An antibody Fv against a Bacillota HMA domain

The target is a protein from Bacillota containing an HMA (heavy-metal-associated) domain, and our sequence may represent just that domain. The site spans two helices and neighbouring loops and strands, with acidic side chains beside small nonpolar patches.

Target sequence: MKKIILGIDGMKCGMCESHVNDKCRKFSFVKKVKSSHVQNKTEIIADDDADLDALVAAIEEDGYRVTDKSIENYDKKVFFSFLKKKN

Starting antibody: VH: EVKLQESGAELVKPGASVKLSCKASGYTSTYYAIDWVKQRPGQGLEWIGNIISKYGFTNYNEKFKNKATLTVDTSSSTAYMQLSSLTSDDSAVYYCARAQTVDTSGTRRREIFWGQGTSVTVSS VL: DIVMTQSQKFMSTSVGDRVSITCKASQNVGGFVSWYQQKPGKSPKPLIYWASNRFTGVPDRFTGSRSGTDFTLTISNVQSEDLADYFCEQKYLGIGTFGAGTKLELK

The predicted pose of the binder on its target:
Amino acid sequence: MKKIILGIDGMKCGMCESHVNDKCRKFSFVKKVKSSHVQNKTEIIADDDADLDALVAAIEEDGYRVTDKSIENYDKKVFFSFLKKKN
Amino acid sequence: EVKLQESGAELVKPGASVKLSCKASGYTSTYYAIDWVKQRPGQGLEWIGNIISKYGFTNYNEKFKNKATLTVDTSSSTAYMQLSSLTSDDSAVYYCARAQTVDTSGTRRREIFWGQGTSVTVSS
Amino acid sequence: DIVMTQSQKFMSTSVGDRVSITCKASQNVGGFVSWYQQKPGKSPKPLIYWASNRFTGVPDRFTGSRSGTDFTLTISNVQSEDLADYFCEQKYLGIGTFGAGTKLELK
């Protein structure tokens, strides 16, 4: 599995968080998503075949700005046991 | 350079449907949006909706949710808008616009290209 | 629905002047505002995205700014070719809305 972290400018409230989460969930490769307008971040757990460029494009065409992106390989055992400690 | 060619003018009867096309030529990228916009004579612009290339995800203005249907054929670089149950209120120029964010060496910017517009006239 | 209000339907100016066209959002739309120019019989031309960024090829005399829910397009050193209709657009939450437009006219 992969952990994707997006920096997102333009989330202003919980409605934006829900909107970004729902847009991400349209992709079959997305398994979990959590957005924070306070931290300007969205964290995504996805399958290994995740299409990061498509995900970013979908978010940006909905009126957001992706400012940063990172992707890491994650084992789901490691995911349930430990949380990522750095961005 | 990207160029958008919209289909020709339509003269249609009330209650009919029409399918408008928007074909891109020149350089194209993999991921872009096609937005559709209505303009009645002497009036402002109304956003209808958009569709994301490849995956076909759509957003609709609620006013047009039961009027317009957006599709895309990525193999021909052509987007379509079908307008159903036409009335005189649907008489307008309809524009397509192709939008995307491009990333050049870490610098992100927007691009948008507009078609020439398609006139639709609904008359009894 | 989010409303974008352009309170001035018409603005008169002279070549060389500085003019500011305003657009007010009915709620916080972030920086998701674009500006377009339209001349009679022509498609809209993109000017500004993300409130303050110029599209490629747009002259430096066009600037965009934001203060809260108030958005401003400023044209410095107005040229005769700048006489047109100007529309703001917001795209917050993926749903677009245009202002009603402001016509810039010569005195």

Numbering runs sequentially along each chain rather than following an antibody scheme. Every structure and outcome here is a computed prediction, untested by experiment. Each mutant is made from, and compared with, the best design so far, called the template.

Q: Would arginine in place of heavy-chain Tyr31 disrupt binding to the target?

A: Yes, predicted binding suffers. The tyrosine hydrogen-bonds to target Asp51 and rests against Asp51, Asp53 and Ala54. Arginine keeps only the Asp53 contact, and light-chain Leu93 loses touch with target Met15. Even beside acids, a positive charge apparently cannot replace this ring.

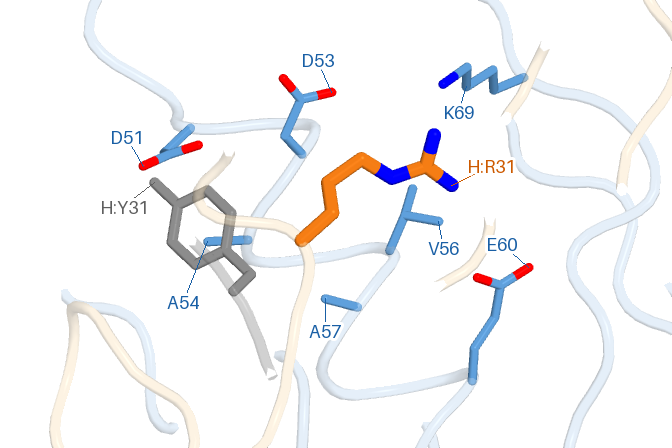
Arginine in place of heavy-chain Tyr31 near target Asp51, Asp53 and Ala54, with the old side chain gray, the new one orange and target residues blue. Here and below, any dashes link polar atoms that lie close in one sampled model; the text counts only contacts that most of the models share.

Q: Is a mutant with arginine in place of heavy-chain Tyr55 and glutamate in place of heavy-chain Asp103 an upgrade or a downgrade?

A: A large predicted downgrade. In the template, Tyr55 lies against target Phe27 and Ala54 and hydrogen-bonds to Asp51, while Asp103 grazes target Lys69. The mutant cannot be placed reliably, so contacts cannot say which change is responsible.

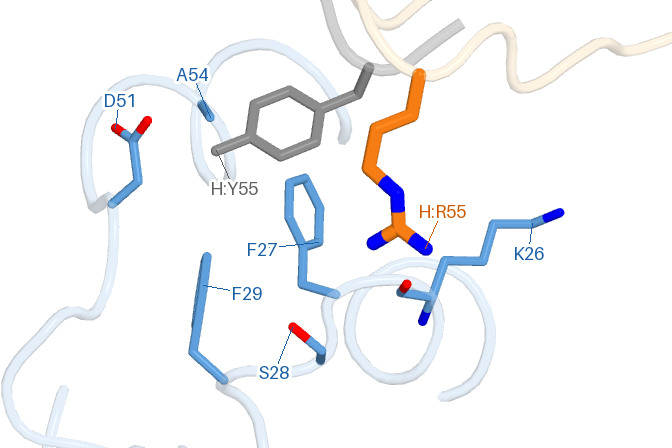
Arginine in place of heavy-chain Tyr55, overlaid on the template's pose near target Phe27, Asp51 and Ala54.

Q: Is binding lower or higher with glutamine in place of heavy-chain Ala33 and isoleucine in place of light-chain Lys91?

A: Much lower, by prediction. The alanine sits against target Glu61, and the lysine skims target Glu61, Asp62 and Gly63. Crowding or lost positive charge could matter, but the mutant's position is too uncertain to tell.

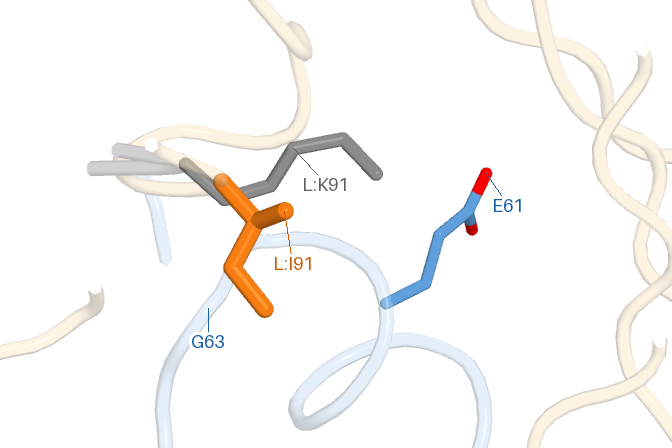
Isoleucine in place of light-chain Lys91, near target Glu61 and Gly63.

Q: What happens with leucine in place of heavy-chain Arg108 and tyrosine in place of heavy-chain Arg110?

A: Predicted binding deteriorates sharply. The arginines form salt bridges with target Glu60 and Glu61, respectively. No dependable arrangement emerges for the mutant, but removing both charges plausibly leaves those acids poorly partnered.

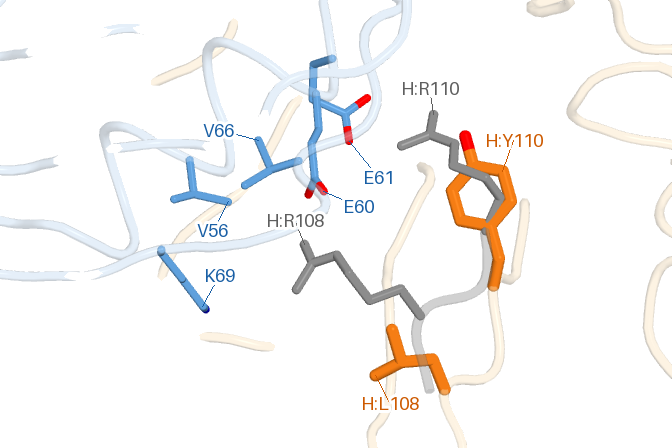
Leucine and tyrosine in place of heavy-chain Arg108 and Arg110, overlaid on the template's pose near target Glu60 and Glu61.

Q: Would glutamate in place of heavy-chain Asp103, with methionine in place of light-chain Leu93, disrupt binding?

A: No, predicted binding improves, and this mutant becomes the template. The longer glutamate forms a salt bridge with target Lys69, which aspartate scarcely reaches. Methionine preserves leucine's packing against target Met15, Cys16 and His19 and its backbone hydrogen bond to His19, adding a backbone-to-backbone bond with Asp62. Either change, or both, could supply the gain.

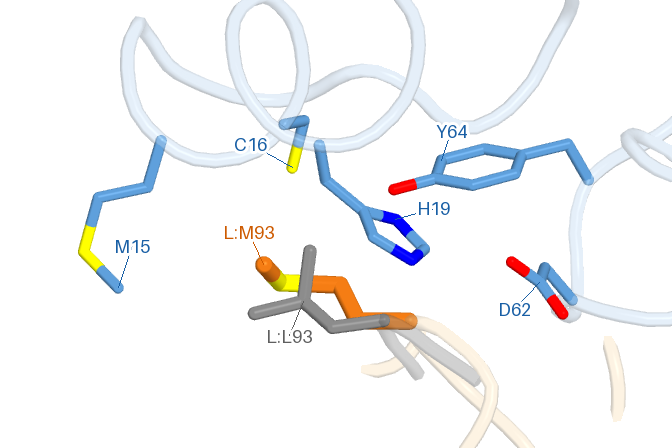
Methionine in place of light-chain Leu93, near target Met15, Cys16, His19 and Asp62.

Q: Is arginine in place of both heavy-chain Ala33 and light-chain Lys91 an upgrade or a downgrade?

A: A predicted downgrade. Where alanine simply touches target Glu61, arginine adds a salt bridge and a hydrogen bond to its backbone. Light-chain Arg91 meets target Gly63 more fully than lysine does. However, heavy-chain Lys54 and Tyr55 lose their bonds to target Asp51, which may outweigh the local gains.

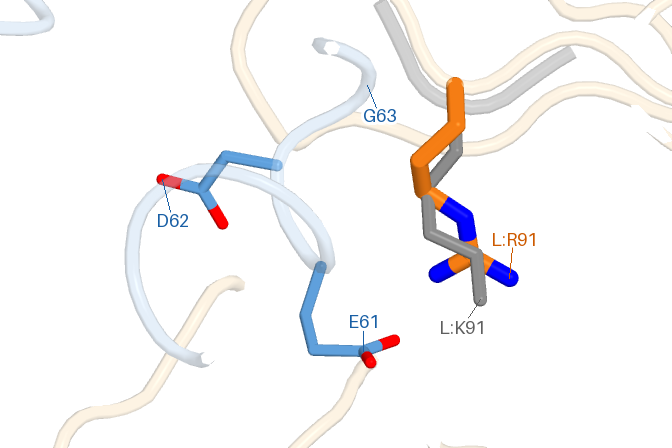
Arginine in place of light-chain Lys91, near target Glu61, Asp62 and Gly63.

Q: Is binding lower or higher with tyrosine in place of heavy-chain Phe57?

A: Lower, as computed. Both rings lie against target Lys26 and Phe27, and tyrosine adds a hydrogen bond to the Lys26 backbone. These contacts do not explain the decline.

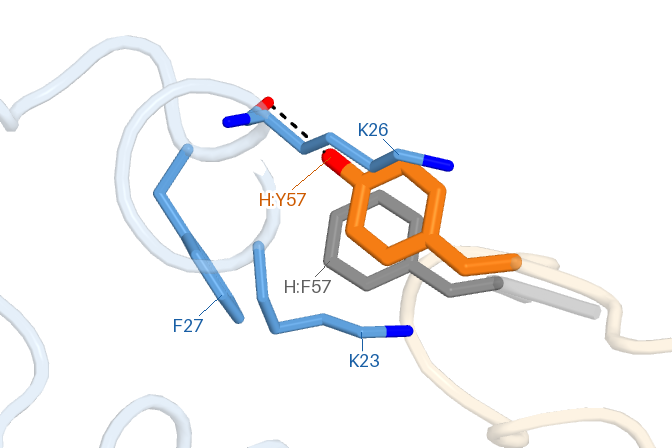
Tyrosine in place of heavy-chain Phe57, near target Lys26 and Phe27.

Q: What happens when the antibody carries threonine in place of light-chain Met93?

A: Binding is expected to weaken. The backbone bonds to target His19 and Asp62 survive, but packing against Met15, Cys16 and His19 disappears. Threonine seems too short to cover this patch, and new contacts from light-chain Tyr92 to target Gly10 and Tyr64 do not compensate.

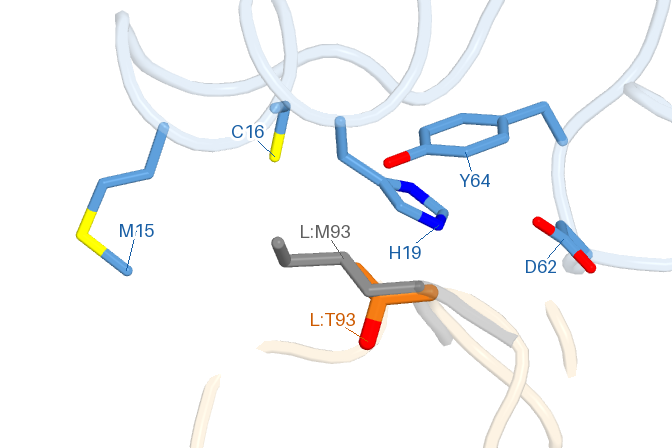
Threonine in place of light-chain Met93, near target Met15, Cys16 and His19.

Q: Would phenylalanine in place of heavy-chain Tyr55, with glutamate in place of heavy-chain Gln100, disrupt binding?

A: Yes, modelled binding falls. Phenylalanine still meets target Phe27 and Ala54 but lacks the hydroxyl that bonds to Asp51, and heavy-chain Lys54 loses its salt bridge to that acid. Heavy-chain residue 100 only brushes target Glu61 either way. The missing hydroxyl is a reasonable suspect, though the added negative charge may contribute.

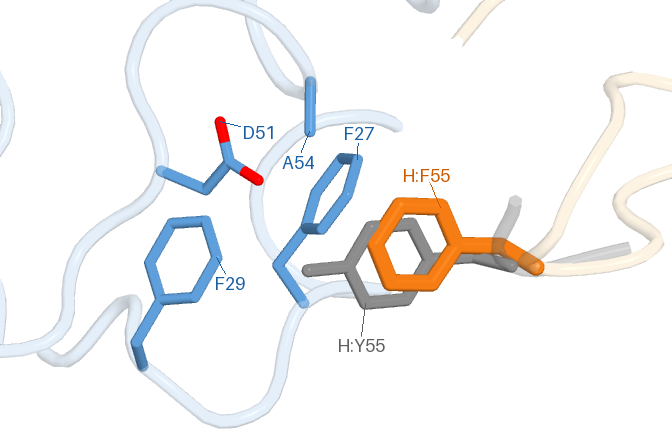
Phenylalanine in place of heavy-chain Tyr55, near target Phe27, Asp51 and Ala54.

Q: Is asparagine in place of heavy-chain Arg108 an upgrade or a downgrade?

A: A steep downgrade in predicted binding. Asparagine hydrogen-bonds to the backbone of target Val66 and removes a like charge near Lys69, but gives up the salt bridge with Glu60. Because this change comes alone, it strongly suggests that the bridge matters.

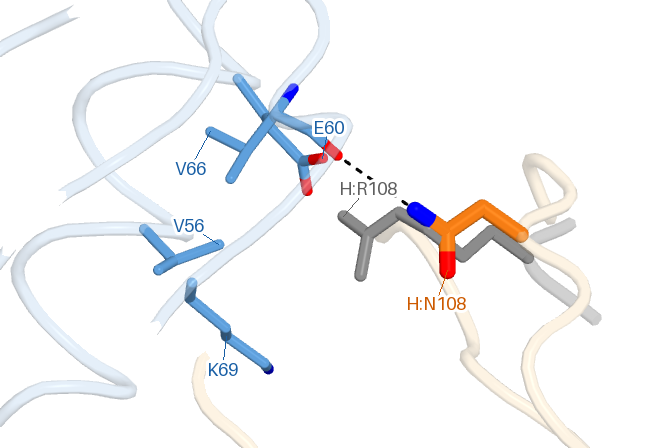
Asparagine in place of heavy-chain Arg108, near target Glu60, Val66 and Lys69.

Q: Is binding lower or higher with leucine in place of heavy-chain Ala99 and isoleucine in place of light-chain Val29?

A: Higher, by prediction, and both changes join the template. Leucine, like alanine, hardly touches target Glu61. Isoleucine grazes target Gly10, whereas valine has no steady contact. Elsewhere, light-chain Arg66 approaches the similarly charged target Lys12. None of this explains the gain, although the larger side chains might support the antibody's loops.

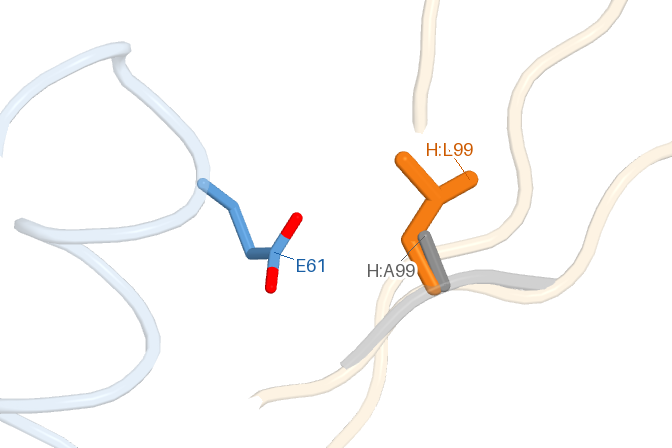
Leucine in place of heavy-chain Ala99, near target Glu61.

Q: What happens with glutamine in place of heavy-chain Ile52 and threonine in place of light-chain Gly94?

A: Computed binding deteriorates greatly. Isoleucine's packing against target Glu61 and glycine's backbone bond with target Asp62 give way to glancing contacts. Heavy-chain Asn59 and Arg110 also lose their bonds to target Asp62 and Glu61. Together, the changes appear to unsettle the fit around these acids.

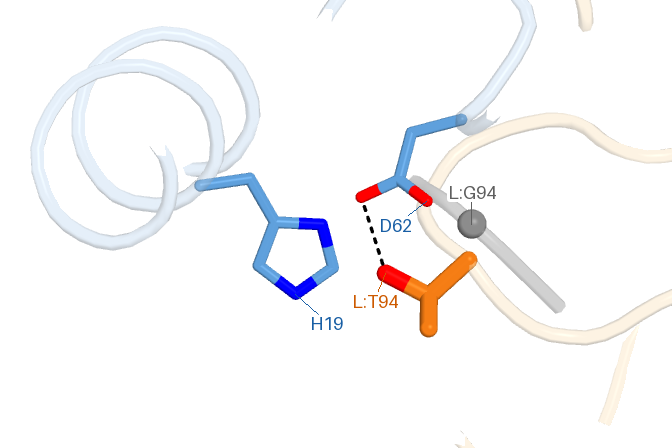
Threonine in place of light-chain Gly94, near target His19 and Asp62.

Q: Would asparagine in place of light-chain Lys91, with arginine in place of light-chain Tyr92, disrupt binding?

A: Yes, predicted binding declines. Asparagine stays as peripheral as lysine, while arginine only skims target Cys16, where tyrosine rests. That lost packing may be the cost, though the changes are not separated. Light-chain Arg66 leaves target Lys12 without rescuing the mutant.

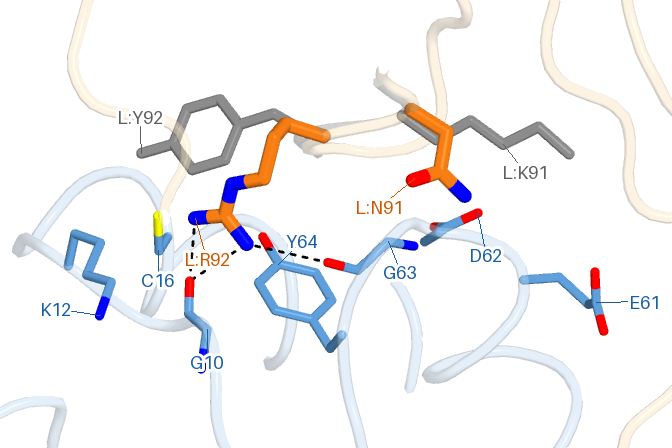
Asparagine and arginine in place of light-chain Lys91 and Tyr92, near target Cys16, Asp62 and Gly63.

Q: Is valine in place of heavy-chain Asn59, with arginine in place of heavy-chain Thr101, an upgrade or a downgrade?

A: A major predicted downgrade. Valine loses asparagine's hydrogen bond to target Asp62. Arginine trades threonine's hydrogen bond and packing at target Glu60 for a salt bridge, touching Val56 but nearing positive Lys69. Heavy-chain Asn50 and light-chain Lys91 gain bonds to target Glu61, yet the losses or the repulsion seem to dominate.

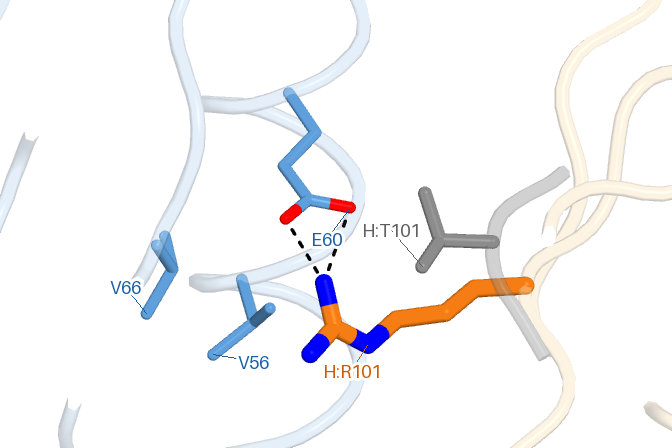
Arginine in place of heavy-chain Thr101, near target Val56 and Glu60.

Q: Is binding lower or higher with leucine in place of heavy-chain Ile52?

A: Higher, as modelled, making this the new template. Packing shifts from target Glu61 to Ala57 and Ala58, whose methyl groups plausibly suit a hydrophobic partner better. The gain comes although heavy-chain Glu103 loses its bridge to target Lys69 and heavy-chain Arg108 loses a bond to the backbone of target Val66.

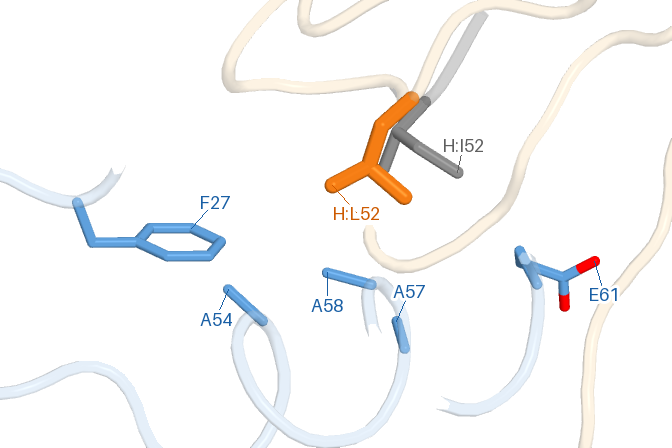
Leucine in place of heavy-chain Ile52, near target Ala57, Ala58 and Glu61.

Q: What happens when the antibody carries serine in place of light-chain Gly94?

A: Predicted binding drops sharply. Serine keeps the backbone bond with target Asp62 and adds packing there, but light-chain Met93 loses its contact with target Cys16 and its bond to His19. Bonds gained from heavy-chain Arg108 to target Val66 and light-chain Lys91 to target Glu61 do not compensate. This loop may need glycine's small size or flexibility, which also fits the earlier threonine mutant.

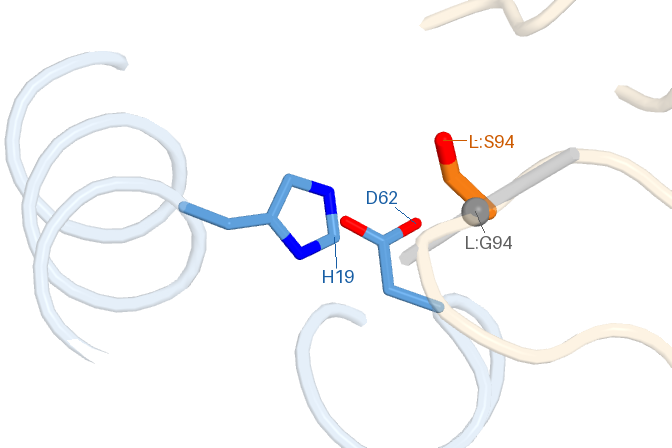
Serine in place of light-chain Gly94, near target His19 and Asp62.

The best design overall carries heavy-chain Leu52, Leu99 and Glu103 with light-chain Ile29 and Met93. Its interface is confidently modelled, and its predicted binding is far better than the starting antibody's.

Final antibody: VH: EVKLQESGAELVKPGASVKLSCKASGYTSTYYAIDWVKQRPGQGLEWIGNILSKYGFTNYNEKFKNKATLTVDTSSSTAYMQLSSLTSDDSAVYYCARLQTVETSGTRRREIFWGQGTSVTVSS VL: DIVMTQSQKFMSTSVGDRVSITCKASQNIGGFVSWYQQKPGKSPKPLIYWASNRFTGVPDRFTGSRSGTDFTLTISNVQSEDLADYFCEQKYMGIGTFGAGTKLELK

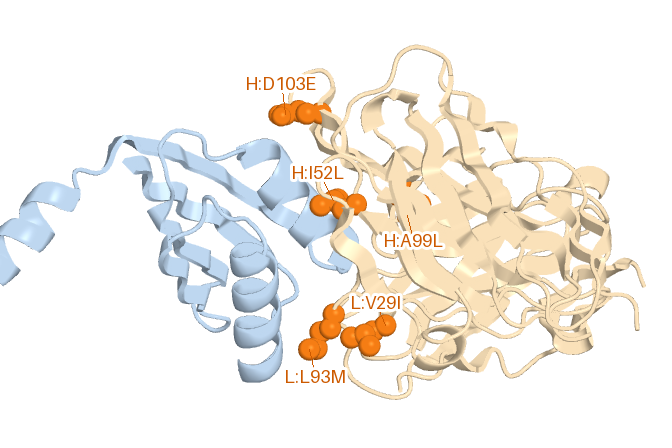
The whole final complex, with the target pale blue, the antibody pale orange and side chains that differ from the start as orange spheres.

So what does this target want? The predictions favor arginines at heavy-chain positions 108 and 110 facing target Glu60 and Glu61, with the clearest evidence for Arg108. Nearby, they favor keeping the compact hydrogen-bonding heavy-chain Asn59 and Thr101 and the small heavy-chain Ala33, although these are tested only in paired changes. Heavy-chain Tyr31, Tyr55 and Lys54 engage target Asp51, and light-chain Tyr92 covers target Cys16.

For packing, the predictions favor heavy-chain Leu52 against target Ala57 and Ala58, heavy-chain Phe57 against target Lys26 and Phe27, and a long hydrophobic side chain at light-chain position 93, followed by glycine. They argue against enlarging that glycine, replacing contacting rings with arginine, or adding positive charge merely because the site is acidic. A new bond is worth little if the surrounding fit is lost.